Mutations in a helical minibinder directed at a bacterial ArsR-family regulator

The target is a bacterial transcriptional regulator of the ArsR family.

Target sequence: MSADPVWDALADPTRREIVTRLAEQDLAAGEIAEFFPVSRPGISRHLRVLREAGLVSVRGQAQRRIYRLEPEAIDPVGQWCSQVTTFWNQRLDALETEIARGRRATRDADPAPGAEPEETP

Starting binder sequence: MKRRNRVLKALAAVAIKFIRNLKSLVSRLERIIKILEEQIKARGRGDKRLIALLKLLKKIKKKKKKRIKESEAELEGLLERIKKNANQ

The predicted pose of the binder on its target:
Amino acid sequence: MSADPVWDALADPTRREIVTRLAEQDLAAGEIAEFFPVSRPGISRHLRVLREAGLVSVRGQAQRRIYRLEPEAIDPVGQWCSQVTTFWNQRLDALETEIARGRRATRDADPAPGAEPEETP
Amino acid sequence: MKRRNRVLKALAAVAIKFIRNLKSLVSRLERIIKILEEQIKARGRGDKRLIALLKLLKKIKKKKKKRIKESEAELEGLLERIKKNANQ
């Protein structure tokens, strides 16, 4: 799944708010830092995660680094949300089949790989 | 040309679809939980694995309901920003 880095990057509410503000305008790192009660090193780390996931890009302008949202990054987020939903629906389909059989659901209530679903976008 | 409302609207559309899909998933979990509760009642309460599965599904449902509330708050914020920009 090529969207895993994007999804992990957007698991953090601060990074989601950074994306929302960059959707409105390009911003320098210092301008971004003014919106949040997070230290300057903390903001730099968030921006690095977003950049490495391909959600934002940076350009130099004199002595400033200007960040922008990559518009093409939005489609993969939507597709990842759909894939996570499909994953859960497929597991629930299998579970409903076993419950309808009755016998297997009561004996092997946890036969699935990874017993507990871990995906939380 | 300003593109900020177009991008904000795209983010809102993703959020709307995500919330809708999560609500559908929660409704489905609720139905499955009810069926399991009925089977436990009908078969006696000695099946520890079925009881453990019921407990897990209830935990998953609670977590998804919390995520829905978070996503709804974020969507509301996106829509307010879109409305504010359109009034300028």

All structures and binding outcomes described here are computed predictions, not measurements.

The first design applies p.Arg31Lys to the starting binder, which serves as the initial baseline. Arg31, on the binder's first helix, has no stable contact with the target. The thing to know about this mutation is that it leaves the predicted interaction essentially alone. Lysine also finds no lasting partner and keeps the positive charge, which probably explains the tie. The baseline stands.

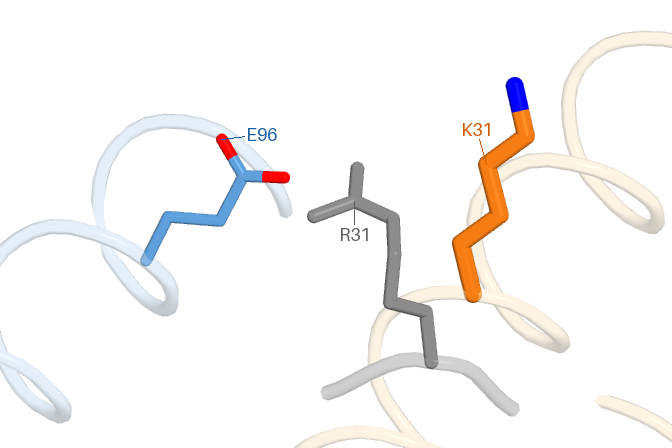
The p.Arg31Lys site near target Glu96, with the old side chain in gray, the new one in orange and target residues in blue. In every panel, a dashed line is a polar contact in that particular model; the text goes by what most predictions agree on, which may be fewer bonds.

The second design, p.Leu29Gln, replaces a first-helix leucine that rests against target Leu92. Once it is in the sequence, affinity is expected to be about the same. Glutamine still reaches Leu92, perhaps through its methylene groups, while elsewhere the loss of binder Ile60 and Lys64 contacts with target Trp88 may be offset by small gains. The mutation is not kept.

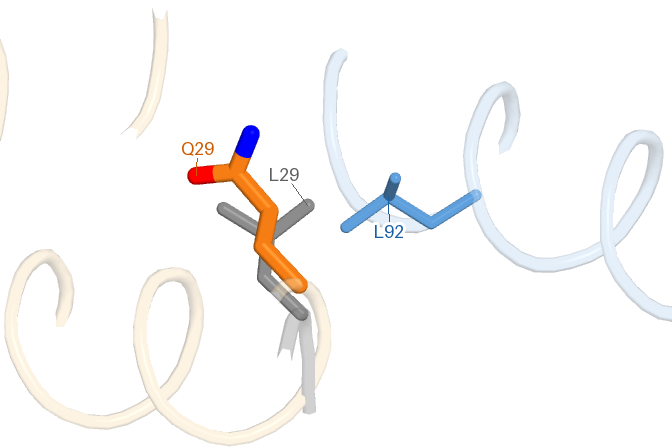
The p.Leu29Gln site with target Leu92.

The third design combines p.Arg3Tyr and p.Phe18Ala in the first helix. Arg3 lies near the like-charged target Arg68, and Phe18 meets target Cys81. With this pair, predicted affinity falls sharply, and the design is discarded. No reliable binding arrangement emerges. Reducing a phenyl ring to a methyl group could leave a cavity, but the tyrosine may also be responsible.

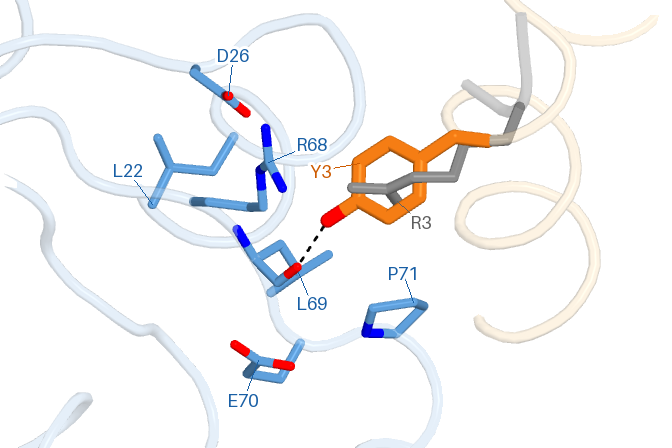
The p.Arg3Tyr site with target residues including Asp26, Arg68 and Pro71.

The fourth design pairs p.Leu11Ala with p.Asp47Ala. Leu11, in the first helix, contacts target Ile74, whereas the loop residue Asp47 has no regular partner. Together they greatly weaken the predicted interaction and are dropped. The binder can no longer be placed with confidence. Lost hydrophobic bulk at position 11 is a plausible cause, although an effect on the loop cannot be excluded.

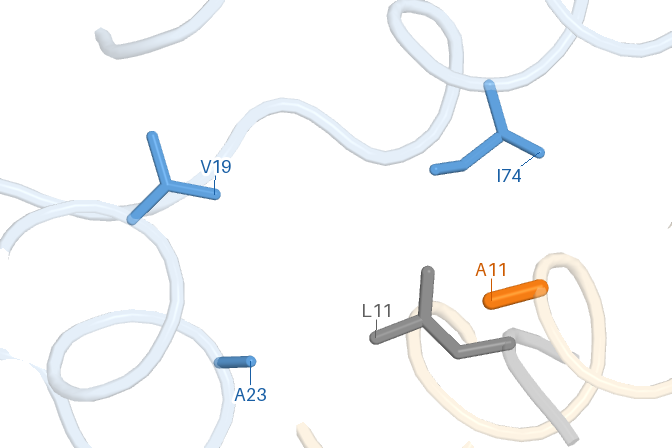
The p.Leu11Ala site with target Val19, Ala23 and Ile74.

The fifth design, p.Leu25Thr, alters a first-helix residue lying against target Trp88 and Leu92. Once threonine is in the sequence, predicted affinity is higher, and this design becomes the baseline. Thr25 forms a hydrogen bond with target Asn89, while binder Arg28 loses its bond to that side chain. Further away, binder Val7 and Leu11 pick up target Pro71 and Val19, and Ala10 and Val14 loosen their contacts. A smaller, hydroxyl-bearing residue may suit the polar Asn89 and let the helix settle differently.

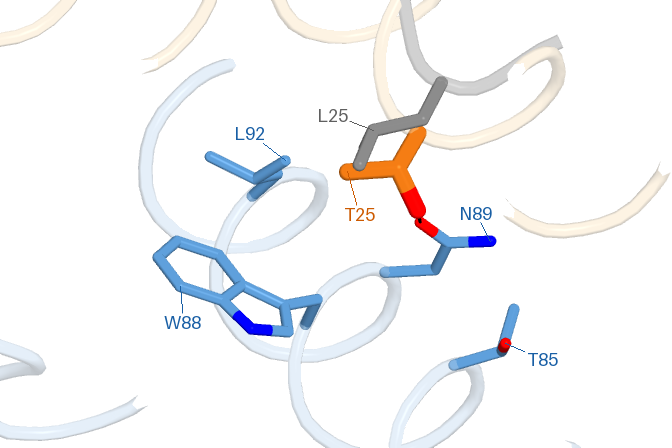
The p.Leu25Thr site with target Thr85, Trp88, Asn89 and Leu92.

The sixth design, p.Leu53Arg, changes a second-helix leucine that only grazes target Leu95 and Ile99. With this mutation, computed affinity falls steeply, so the baseline is retained. The arginine reaches target Ala105 and forms a salt bridge with Asp110, but the hydrogen bonds from binder Ser24 and Thr25 to target Asn89 disappear. A long, charged side chain probably fits poorly beside this hydrophobic patch and disturbs the wider interface.

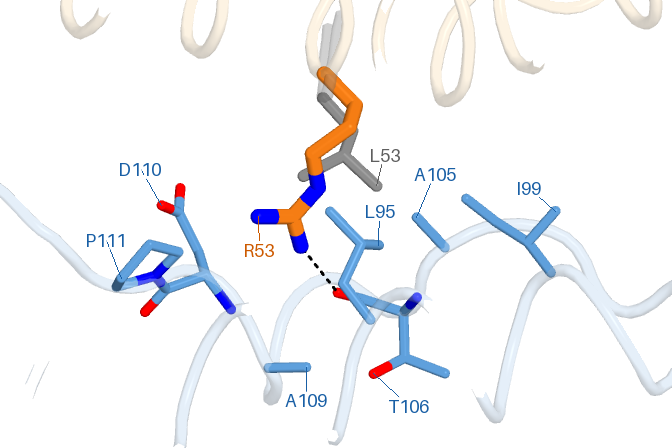
The p.Leu53Arg site with target residues including Leu95, Ile99, Ala105 and Asp110.

The seventh design is p.Asn21Arg. In the first helix, Asn21 contacts target Cys81 and Thr85 and is hydrogen-bonded to the latter. The mutation severely weakens the modelled interaction and is rejected. No credible complex is obtained, so there are no new contacts to inspect. The position faces the target helix closely and probably lacks room for arginine.

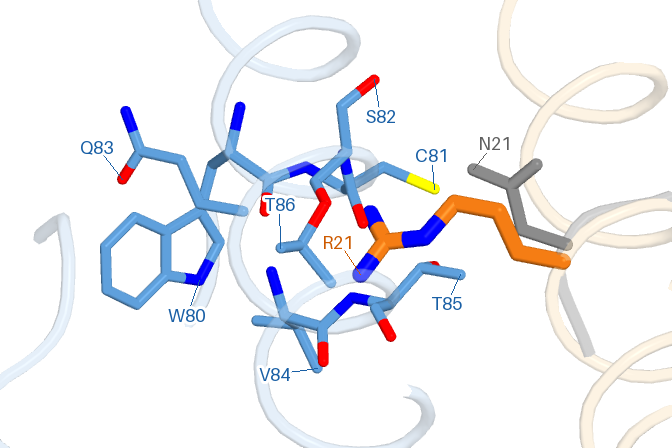
The p.Asn21Arg variant laid onto the baseline pose, with target residues including Cys81, Ser82 and Thr85.

The eighth design, p.Phe18Met, replaces the first-helix ring that lies against target Trp7 and Cys81. Once methionine is in place, expected affinity is roughly unchanged, and the baseline stays. Met18 keeps both partners, although binder Lys17 loses a hydrogen bond to target Ser82 and Val7 slips from target Pro71. A sizeable hydrophobic side chain seems sufficient here, without any need for aromaticity.

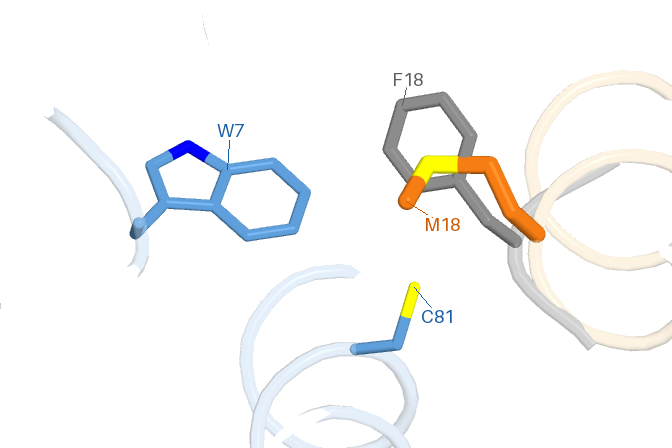
The p.Phe18Met site with target Trp7 and Cys81.

The ninth design joins p.Ala10Tyr to p.Arg81Glu. Ala10, in the first helix, brushes target Ile74. Arg81, in the second, forms salt bridges with target Glu17 and Glu24, touches Thr20 and lies near Arg21. With both mutations, predicted affinity drops markedly, and neither is kept. The complex has no dependable geometry. Charge reversal beside the target glutamates is likely to be repulsive, but the bulky tyrosine could contribute as well.

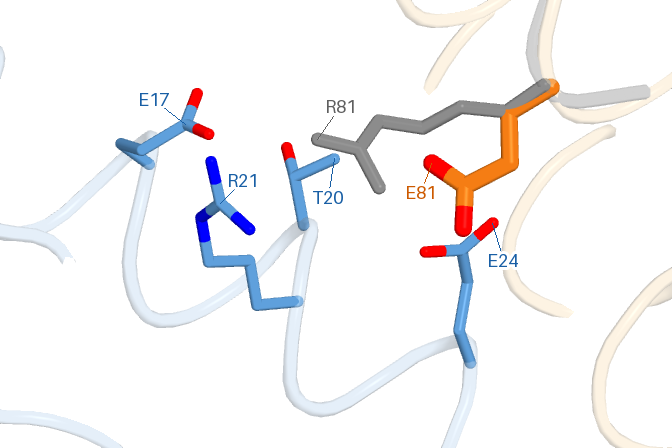
The p.Arg81Glu site in the variant laid onto the baseline pose, with target Glu17, Thr20, Arg21 and Glu24.

The tenth design, p.Val7Leu, enlarges a first-helix residue that touches target Ala23 and Pro71. It strengthens the predicted interaction and is carried forward with Thr25 as the new baseline. Leu7 keeps the same partners, binder Ala10 and Val14 regain target Ile74 and Gly78, and binder Arg3 is no longer close to target Arg68. Leucine probably fills this nonpolar site more completely, and it also favors a helix more than valine does.

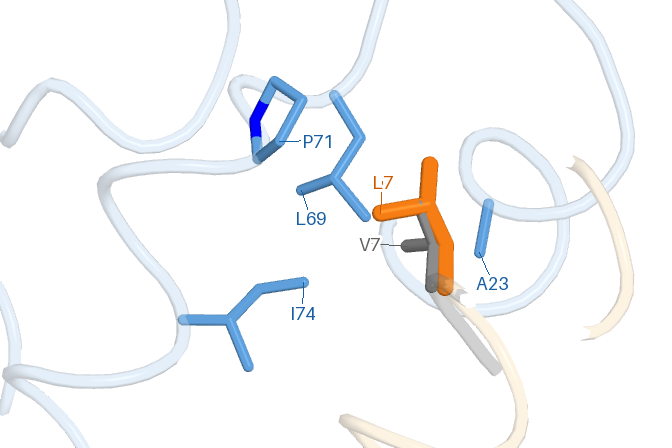
The p.Val7Leu site with target Ala23, Leu69, Pro71 and Ile74.

The eleventh design, p.Glu38Arg, reverses the charge of a first-helix residue with no persistent target contact. Once it is introduced, computed affinity is much as before. Arg38 is equally unengaged, so its charge presumably matters little to the target. Glu38 remains in the baseline.

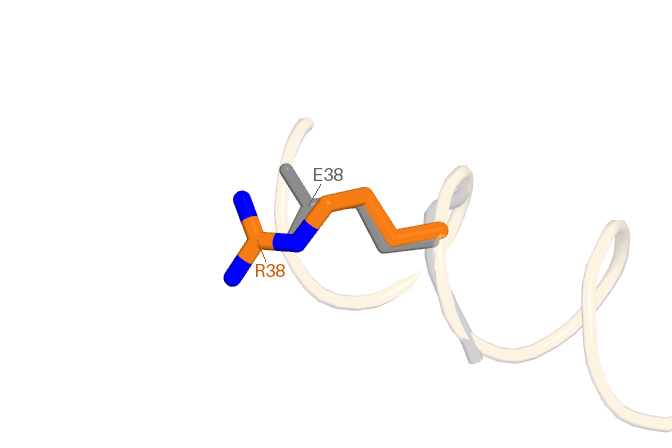
The p.Glu38Arg site, with no target residue near enough to be drawn.

The twelfth design, p.Asn85Lys, lies at the end of the second helix, where Asn85 skims target Glu24. With this mutation, predicted affinity stays about where it was, and the baseline holds. Lys85 leans on Glu24 without forming a salt bridge. Binder Arg4 gains one with target Asp26 but also approaches target Arg68, so attraction and repulsion may cancel.

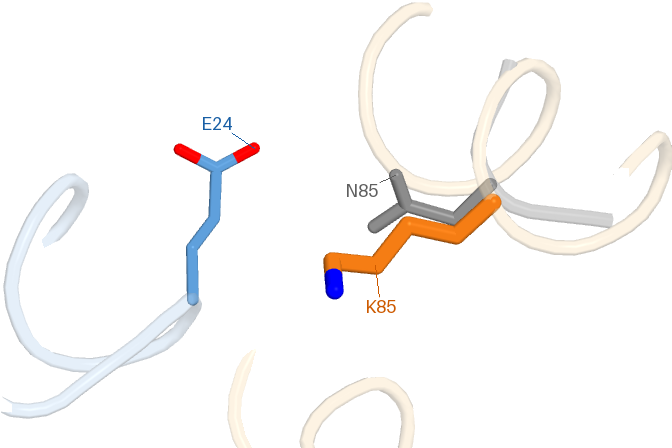
The p.Asn85Lys site with target Glu24.

The thirteenth design combines p.Ala10Arg and p.Lys34Arg, both in the first helix. Ala10 contacts target Ile74, while Lys34 has no consistent partner. The pair leaves the modelled interaction largely alone and is not adopted. Arg10 retains Ile74 and adds a hydrogen bond to the backbone of target Pro71 and a salt bridge with Asp75, while Arg34 stays free. The loss of contact between binder Val14 and target Gly78 may counter these gains.

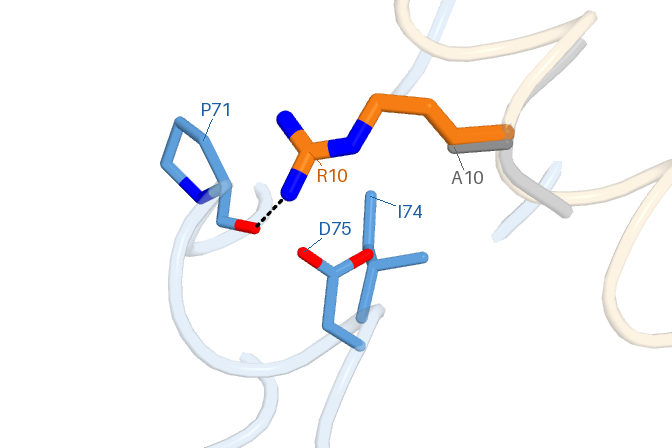
The p.Ala10Arg site with target Pro71, Ile74 and Asp75.

The fourteenth design carries p.Leu11Gln and p.Leu29Arg. Of these first-helix leucines, Leu11 sits against target Val19 and Ile74, and Leu29 against target Leu92. Once both are replaced, affinity is predicted to be far lower, and the design is set aside. Its position on the target is uncertain. Each mutation brings a polar group to a hydrophobic surface. Both designs that remove Leu11 fare badly, which suggests that it matters, but neither isolates it.

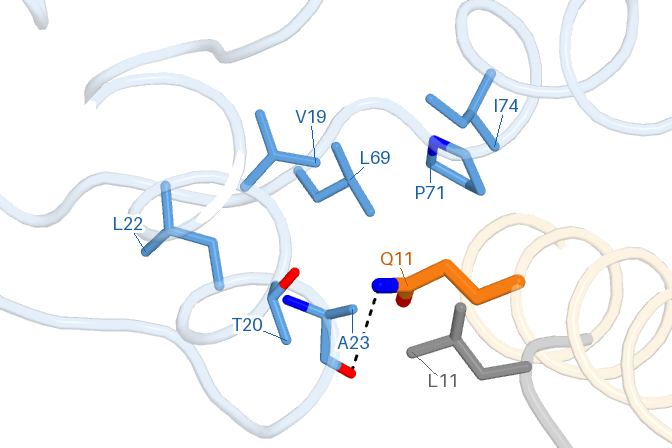
The p.Leu11Gln site with target residues including Val19, Ala23 and Ile74.

The fifteenth design pairs p.Asn21Gly with p.Arg43Asp. Asn21 is hydrogen-bonded to target Thr85, and Arg43, at the end of the first helix, has no stable contact in the baseline. With these mutations, predicted affinity rises, and both enter the baseline. Gly21 makes only slight contact with Thr85, and Asp43 has no steady partner. Binder Leu53 and Leu57 now engage target Leu95, while Ile35 leaves target Ile99. Removing the side chain at position 21 may ease a tight fit, consistent with the arginine result there, but Asp43 could also help by reducing the binder's considerable positive charge. Their contributions cannot be separated.

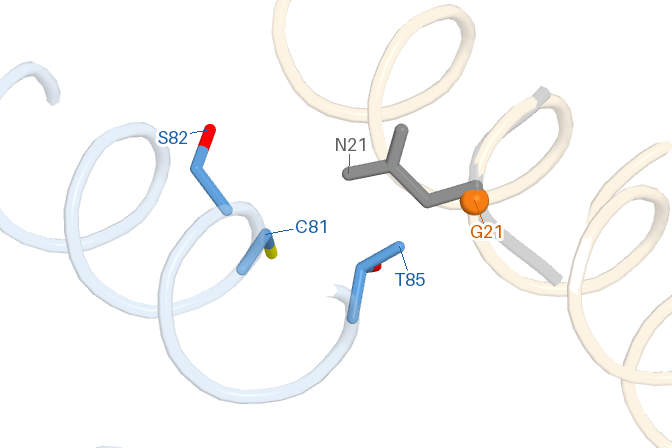
The p.Asn21Gly site with target Cys81, Ser82 and Thr85.

The sixteenth design combines p.Ala10Arg with p.Lys17Ile, at first-helix positions that touch target Ile74 and Gly78, respectively. The combination has little effect on the predicted interaction and is not retained. Arg10 again bonds to the backbone of target Pro71 and pairs with Asp75, whereas Ile17 has only glancing contact with target Gly78, Cys81 and Ser82. The effects may offset one another, or both may be small.

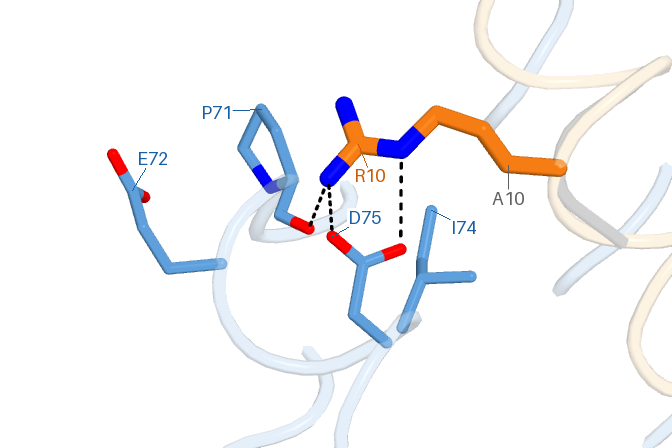
The p.Ala10Arg site with target Pro71, Glu72, Ile74 and Asp75.

The seventeenth design makes p.Lys34Arg alone, at a first-helix position that does not engage the target. Once it is in the sequence, affinity is expected to be essentially unchanged. Arginine preserves the charge and likewise finds no partner, so the tie is unsurprising. The baseline keeps Lys34.

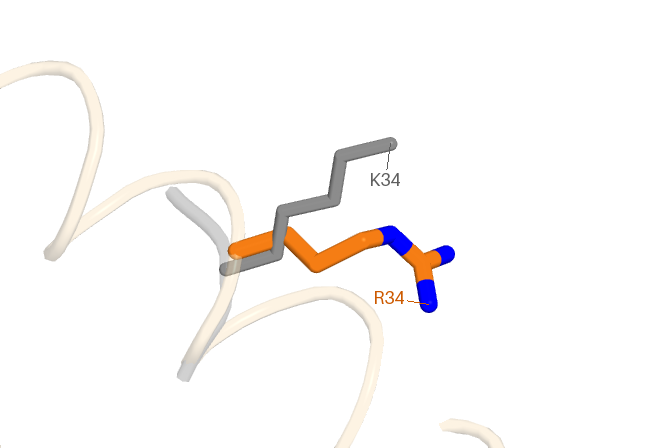
The p.Lys34Arg site, with no target residue within drawing range.

The eighteenth design changes both ends of the binder with p.Arg4Gln and p.Asn85Arg. Arg4 rests against target Glu24, which Asn85 touches only lightly. With this pair, modelled affinity stays near that of the baseline, which is retained. Gln4 maintains the contact and Arg85 remains marginal. Neither position forms a salt bridge with Glu24 before or after, which may explain why moving the charge makes so little difference.

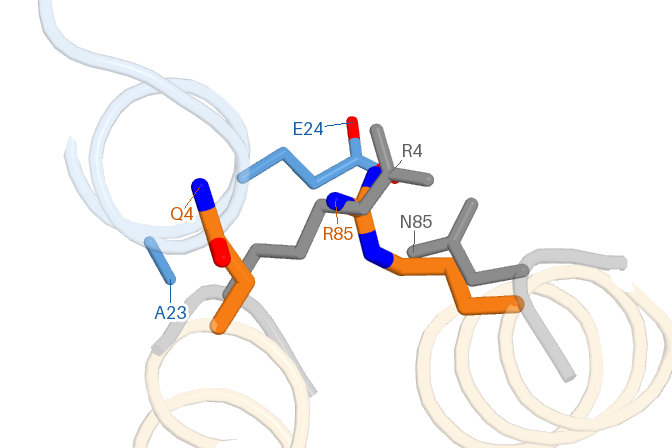
The p.Arg4Gln and p.Asn85Arg sites with target Ala23 and Glu24.

The nineteenth design makes p.Ala10Arg on its own, replacing the first-helix methyl group that meets target Ile74. It leaves the predicted interaction much as it was and is not carried forward. Arg10 contacts Ile74, bonds to the backbone of target Pro71 and forms a salt bridge with Asp75. These contacts do not explain the lack of gain, although the cost of desolvating and ordering a flexible side chain may consume their benefit.

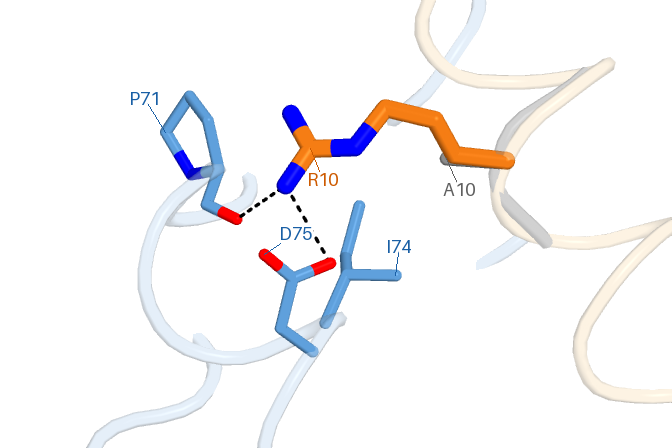
The p.Ala10Arg site beside target Pro71, Ile74 and Asp75.

The best design overall is the fifteenth, which carries p.Val7Leu, p.Asn21Gly, p.Leu25Thr and p.Arg43Asp. Its interface is modelled with confidence, and it is predicted to bind far better than the starting sequence.

Final binder sequence: MKRRNRLLKALAAVAIKFIRGLKSTVSRLERIIKILEEQIKADGRGDKRLIALLKLLKKIKKKKKKRIKESEAELEGLLERIKKNANQ

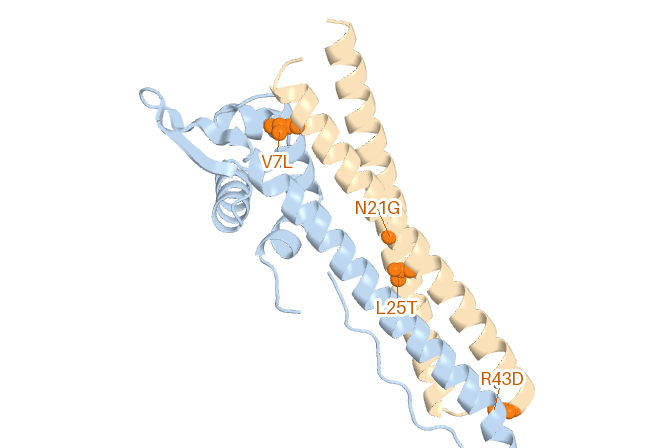
The whole final complex, with the target in pale blue, the binder in pale orange and side chains that differ from the start as orange spheres.

Against this target, the predictions favor a long helix with a largely hydrophobic face. Binder Leu7, Leu8, Leu11 and Val14 cover the surface formed by target Val19, Ala23, Pro71, Ile74 and Val77, with leucine preferred to valine at position 7. Position 18 accepts phenylalanine or methionine against target Trp7 and Cys81. Further along, binder Leu29, Ile32, Leu36, Leu53, Leu57 and Ile60 meet target Trp88, Leu92, Leu95 and Ile99, although position 29 tolerates glutamine.

Between these patches, the models favor small side chains: little bulk at binder position 21, and threonine at 25, which joins Ser24 in hydrogen bonding to target Asn89. Complementary charges border the interface. Binder Arg28 and, in the final model, Arg31 pair with the acidic patch of target Asp93 and Glu96, binder Glu70 and Glu74 with target Arg16, and binder Arg81 with target Glu17 and Glu24.

The clearest predicted liabilities are arginine at binder position 21 or 53. Shrinking Leu11 or Phe18, making Leu11 polar and reversing the charge of Arg81 also appear unfavorable, though each is seen only alongside another mutation. An extra salt bridge from position 10, or the exchanges tried at positions 4, 31, 34, 38 and 85, brings no clear predicted gain.